A phenylalanine sits on a loop of our target, a bacterial Cro/Cl family transcriptional regulator, with a glycine right beside it. The site we are looking at also takes in a tryptophan and a strand rich in aliphatic side chains, and the binder is a helical miniprotein of 79 residues. Every structure and outcome here is a computed prediction, and none rests on a binding measurement.

Here is the target: MASPSADPFLRATAVFDHDHPRVAALARELGGGDAEAVARRMFEWVRDRIPHTGDAGHDAVTCAASEVLATGTGFCYAKSHLLVALLRGAGVRAGVCYQRLSIGEGRFLLHGLAAVELPTYGWYRADPRGNGFGIDAQFTPPREQLAHETRMPGEWDSRLVFPDPLPAVEGALRRCRGVRELSSAWPDLELPPRGGTGDGTRTAPATA

And here is the starting binder: SREELEREKKRRGELFEKAKEIGFFHEIAPYFIQGIGRVKALKKRLKKLKDPEKRKILKEIIKVEERIDRLMKELEEER

Co-folded model of the target and the binder:
Amino acid sequence: MASPSADPFLRATAVFDHDHPRVAALARELGGGDAEAVARRMFEWVRDRIPHTGDAGHDAVTCAASEVLATGTGFCYAKSHLLVALLRGAGVRAGVCYQRLSIGEGRFLLHGLAAVELPTYGWYRADPRGNGFGIDAQFTPPREQLAHETRMPGEWDSRLVFPDPLPAVEGALRRCRGVRELSSAWPDLELPPRGGTGDGTRTAPATA
Amino acid sequence: SREELEREKKRRGELFEKAKEIGFFHEIAPYFIQGIGRVKALKKRLKKLKDPEKRKILKEIIKVEERIDRLMKELEEER
């Protein structure tokens, strides 16, 4: 029976399609052991083994986890979708998070990343975008080390964890036929999104 | 070619390191967040930039990025 899981952070979806044979096989290969070790291996695999579409000069726009594996490319959104699918396929609760980043000249885009629920730390963000010149994303719980920092006017960093991609993000990825179309109008959201889990702050002790 | 594209991206990375050495990289990093340099926006930035050392580095970066854009378009058309 192909019933969805009752847990929205473990279920397979069209985007987080961890019931797809190739995604399931990779999740089994990288799975095993405690959740933190699984999350580290999966994060590092996606960060390092799937080229970032823009960095690599690829022209395909991907969205679903299986699509990322088949094509070998993804922007931050799609790479995060693969990471979430792998985690869920190994029984580790995961979802997506977003930041709003300036791209200069008063323009902005959404940056997508993953969050994984760890036994000791709760929700912990992992950013598998891909490393290189000026980017050094790592898996170092309890401390987060993301690809980007927010500091410019108009930027925001939301710690809400979503069980599905934001409609603006999924829509852009599915609608665009290629990178030139996507890059002419990156997904954006002026205000932080609502409706995710608000308790992502449990990744650190309440000290203030 | 793919080889030419990789060489230009390596050269861009070297220029980014020079920009970091003089405290300039953070001013241009937003134009490259998705790995695709926004050439027209960078040129507008250059027109307003007065520091000679920053201008020199940015001019070189823009030239490299223009070559990257051309190479990416050529590779896209070949596929």

At the outset, the binder's F16 and F25 rest against that loop, at target F133 and G134. Binder P30, Y31 and I33, in the second helix, cover the target strand from L101 to G104. In the loop that follows, binder Q34 and I36 reach target F75 and W186. Each new design is built on the best so far, the working design, and compared with it.

We begin with L5N, K20R, I36M and A41K, and the design scores far below the start. It has no reliable bound model. Of the binder residues replaced, only I36 was well engaged, against target G54, F75 and W186. A longer, unbranched methionine may fit poorly there, though the other replacements could also be responsible.

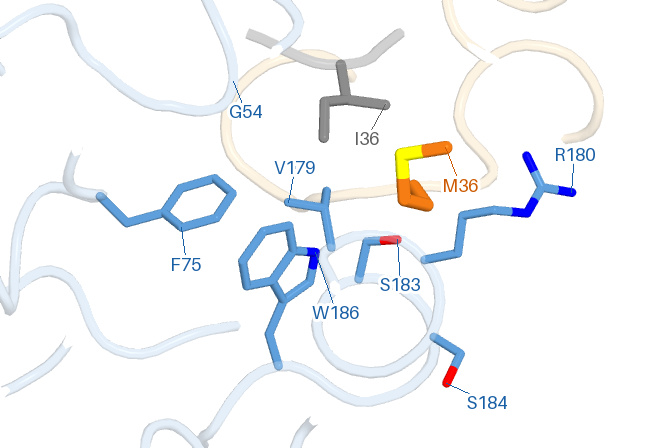
I36M, overlaid on the earlier pose near target G54, F75 and W186, with the old side chain gray, the new one orange and target residues blue. Throughout, dashed lines are the polar contacts of just the one model drawn; a bond that most other predictions lack is treated as absent in the text.

Next come K20N, P30A, Q34F and A41R. Predicted binding is much weaker, and the binder finds no convincing placement. Its P30 lay against target I103, while its Q34 hydrogen-bonded to target Y77. Alanine offers less surface and phenylalanine cannot make that bond, so either is a plausible cause.

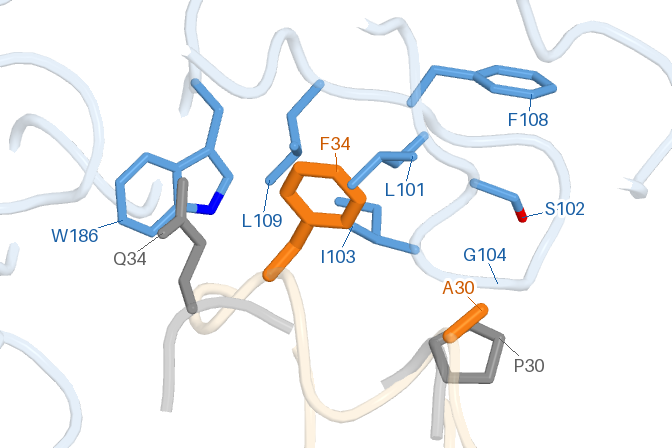
Q34F and P30A, overlaid on the earlier pose near target I103, L109 and W186.

F25R with Y31K gives a far poorer predicted binder, without a trustworthy pose. The binder's rings covered target G134 and G104, and its Y31 also hydrogen-bonded to target E105. Glycine leaves the backbone exposed for a flat ring to lie on, and flexible, charged chains are probably poor substitutes.

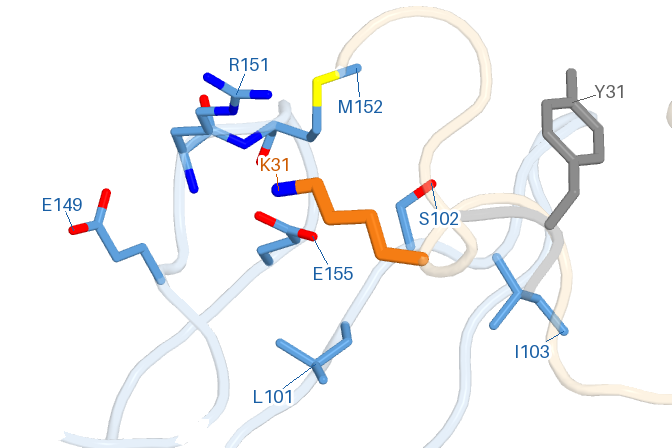
Y31K, overlaid on the earlier pose near target S102, I103 and E149.

The combination of F25T, P30E, G35E and K44R is predicted to be severely damaging, and the binding geometry becomes uncertain. The ring over target G134 goes, and a charge replaces the proline beside hydrophobic target I103. Binder position 35 also gains an acid near target D55. Any of these might contribute.

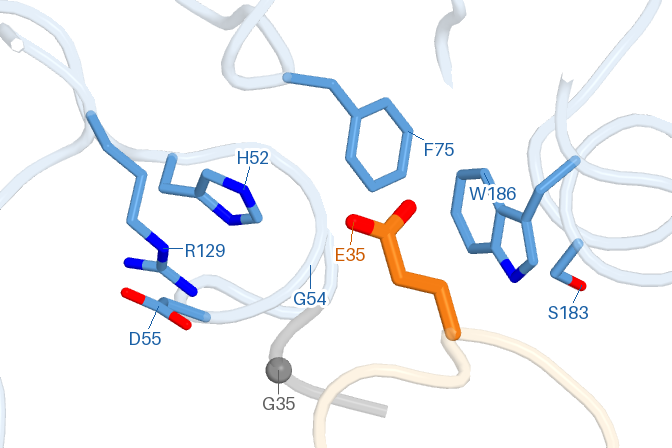
G35E, overlaid on the earlier pose near target G54, D55 and R129.

With K20R and E76R, the design scores level with the start, which we keep. Binder R20 settles against target G134, and R76 removes a like-charge pairing with target D59. However, position 76 loses touch with target R180, and binder R38 gives up its hydrogen bond to the backbone of target G104. Gains and losses may simply cancel.

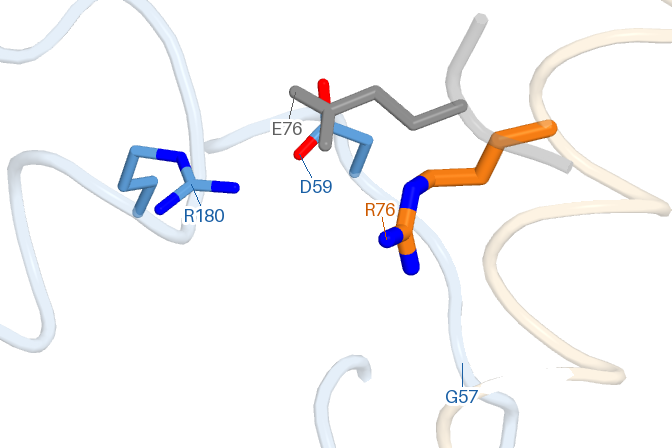
E76R, with target G57, D59 and R180.

Now take L5Y alone, for which predicted binding is weaker. The binder's leucine only grazed target G57, and the tyrosine makes no lasting contact. Farther away, binder Q34 leaves target F75 and binder R38 leaves target I103, although other contacts form. The local contacts do not explain the decline.

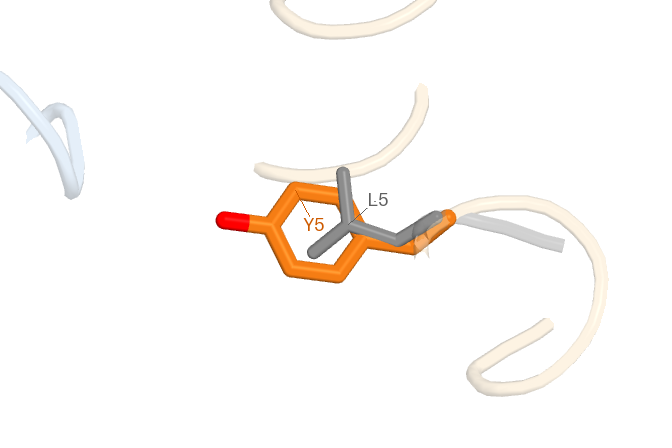
L5Y, with the old binder overlaid on the new pose and no target residue close enough to draw.

K20Q and A41N together score below the working design. The old side chains just brushed the target, K20 at F133 and G134 and A41 at E105, and neither amide holds a contact. The binder shifts, again losing the Q34 and R38 contacts with target F75 and I103 while gaining some at target F133 and V179. Peripheral positions can apparently influence how the whole binder sits.

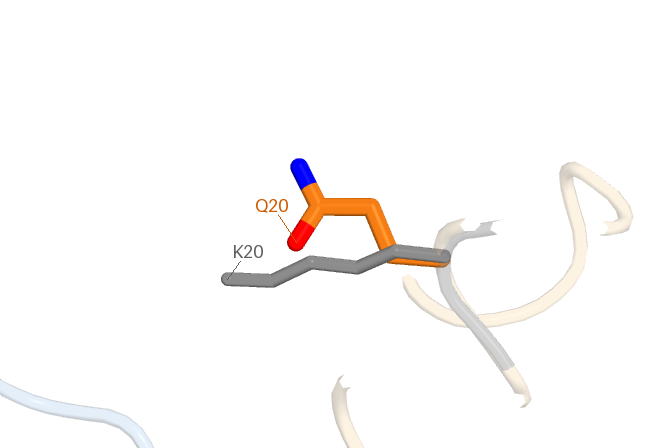
K20Q, with the old binder overlaid on the new pose and no target residue within drawing range.

For K18R with I33P, predicted binding is far weaker, and no dependable complex emerges. Binder K18 had no stable partner, whereas I33 nestled among target L101, I103 and H148 and made a backbone hydrogen bond to target R129. Proline lacks an amide hydrogen and constrains the backbone, making it the likelier culprit.

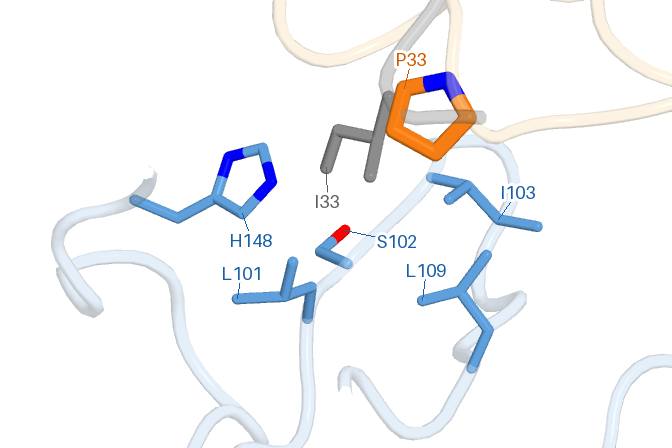
I33P, with target L101, I103 and H148.

The design carrying F25Y, I33Q, I36M and R45E scores far below the start. Its pose is unresolved, so we can only reason from the old contacts. Glutamine puts a polar amide into the hydrophobic patch at target L101 and I103, and methionine returns beside target W186. The individual effects cannot be separated.

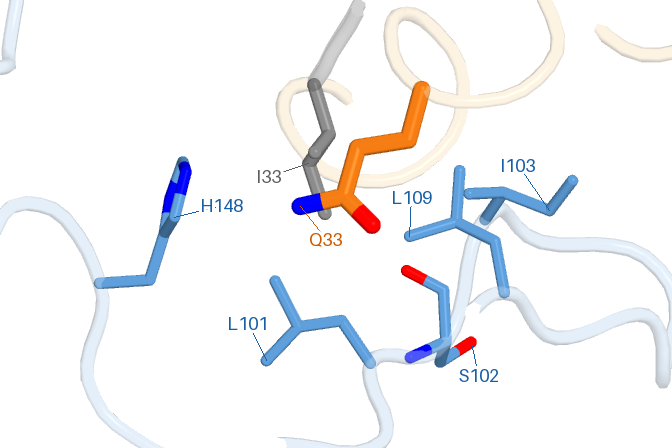
I33Q, overlaid on the earlier pose near target L101, I103 and H148.

R2L, F25H, Y31R and G35Y make a much poorer predicted binder, also lacking a credible pose. The binder's rings over target G134 and G104 both give way to more polar groups, and a bulky tyrosine replaces its loop glycine. Lost packing or crowding could be involved.

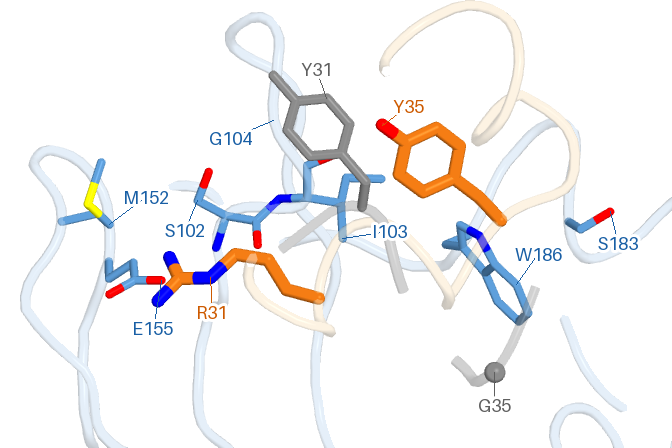
Y31R and G35Y, overlaid on the earlier pose near target I103, G104 and W186.

F25Y by itself is predicted to be advantageous, and this becomes the working design. The ring still lies on target G134, and the residue now hydrogen-bonds to the backbone of target F133, presumably through its added hydroxyl. Around it, binder R12 meets target F133, binder K20 bonds to the backbone of target G134, and binder F32 makes a backbone bond to target R129. These gains seem to outweigh the contacts that binder Y31 and R38 lose along the strand. Notice that this same replacement was part of the design with I33Q, I36M and R45E, which suggests that its companions caused that decline.

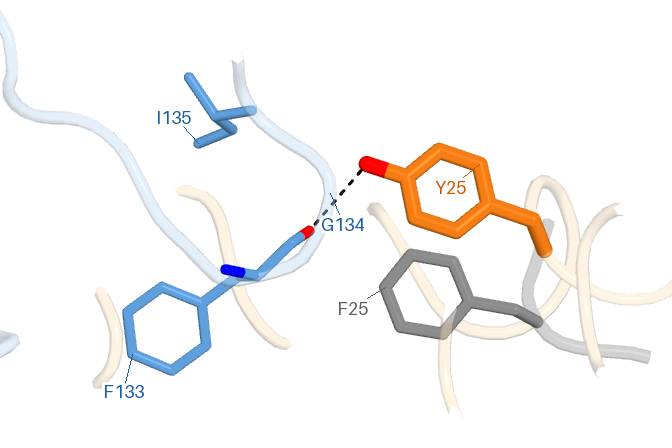
F25Y, with target F133, G134 and I135.

From there, F16H with Y25W scores far below the working design. Histidine hardly reaches target F133, where the binder's phenylalanine had packed, and tryptophan only skims target G134, without the tyrosine's hydrogen bond. The binder moves, recovering some strand contacts but shedding those just gained by its R12, K20 and F32. Aromatic character alone appears insufficient at this loop.

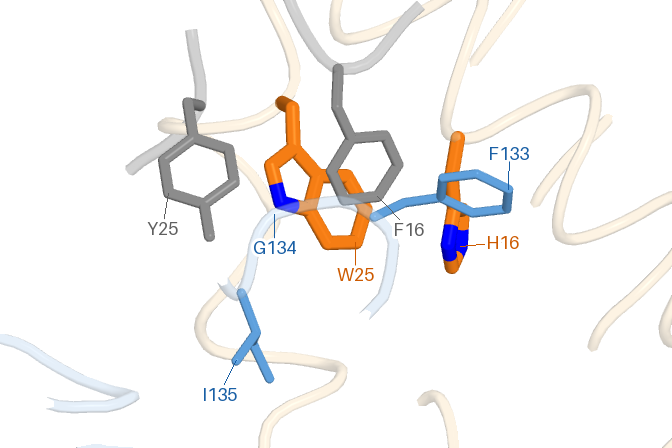
Y25W and F16H, with target F133, G134 and I135.

With I36V and K44R, predicted binding is stronger, and both are carried forward. In the working design, binder I36 touched target G54, F75, V179, S183 and W186, and the smaller valine keeps all but G54. Binder R44 preserves the salt bridge that K44 had by now formed with target E105, and binder E76 gains a hydrogen bond to target H58. A snugger fit or a better charge pairing could be responsible, but we cannot tell which.

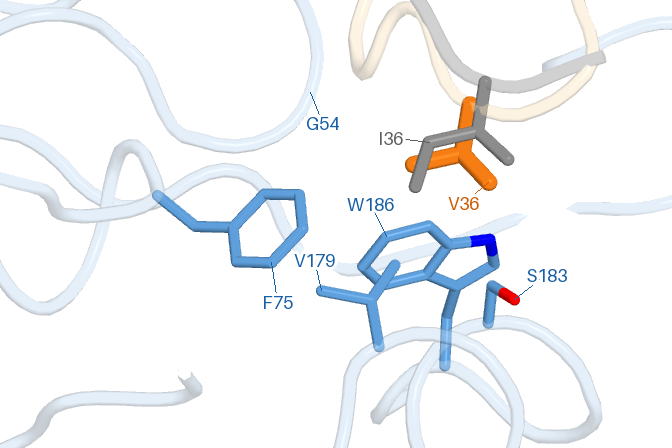
I36V, with target F75, V179, S183 and W186.

G13A, I33V, Q34T and I57L yield a better predicted binder, which takes over as the working design. Binder V33 retains the isoleucine's contacts and adds target L109. Binder T34 stays on target W186 but gives up the glutamine's contact with L109 and its hydrogen bonds to target H52 and Y77, so those bonds look dispensable. The bond from binder E76 to target H58 also goes. Binder positions 13 and 57 have no steady partner before or after, and any effect there is probably indirect. The credit belongs to the group.

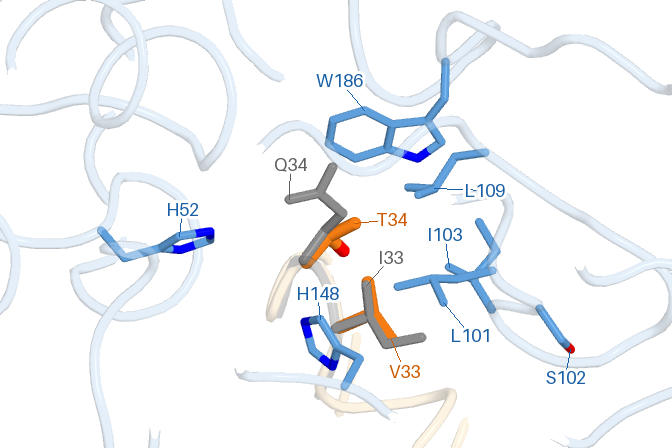
I33V and Q34T, with target L101, I103, L109 and W186.

F16L with E65Q is predicted to be tolerated, with no real gain, so the working design stands. Leucine packs against target F133 as the phenylalanine did, and binder position 65 remains at the fringe of that ring. Binder R38 picks up contact with F133 and a salt bridge to target D55, without evident benefit. Hydrophobic surface may be all that position 16 needs.

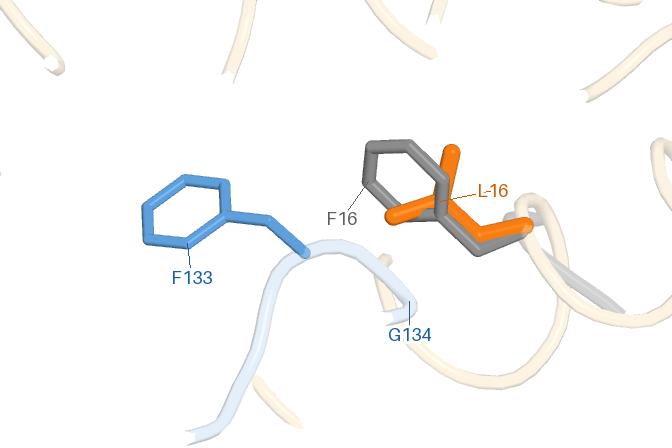
F16L, with target F133 and G134.

The best design overall therefore carries G13A, F25Y, I33V, Q34T, I36V, K44R and I57L. It scores far above the start, and its interface is modelled with confidence.

Its sequence is: SREELEREKKRRAELFEKAKEIGFYHEIAPYFVTGVGRVKALKRRLKKLKDPEKRKLLKEIIKVEERIDRLMKELEEER

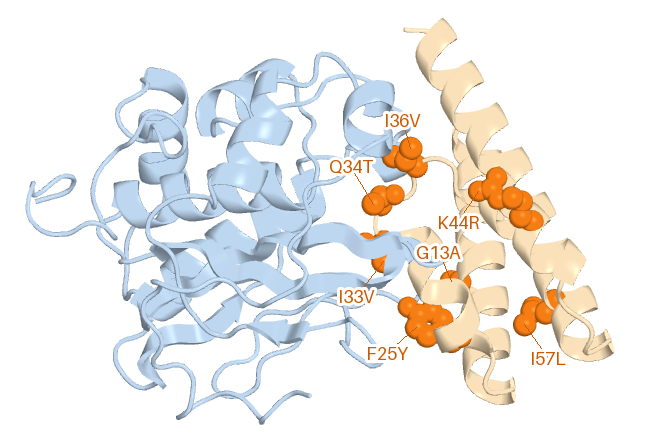
The final complex, with the target pale blue, the binder pale orange and the side chains that differ from the start as orange spheres.

So what does this target want? At its F133 and G134 loop, the predictions favor tyrosine at binder position 25, supplying both a flat face and a backbone-directed hydrogen bond. That is the only gain traced to a single replacement. Phenylalanine or leucine serves at binder position 16, with binder R12, K20 and F32 completing the hold on the loop.

Along the target strand, the predictions favor keeping binder P30 and Y31, and placing a compact, branched hydrophobic residue at 33 with its backbone bond to target R129 intact. Against target W186, they favor threonine at binder position 34 and valine at 36, and opposite target E105, a positive charge at 44.

What they disfavor comes mostly from combined replacements, so it is less certain: proline or glutamine at binder position 33, methionine at 36, a basic residue at 31, large side chains at 35, histidine at 16, and arginine, threonine, histidine or tryptophan at 25.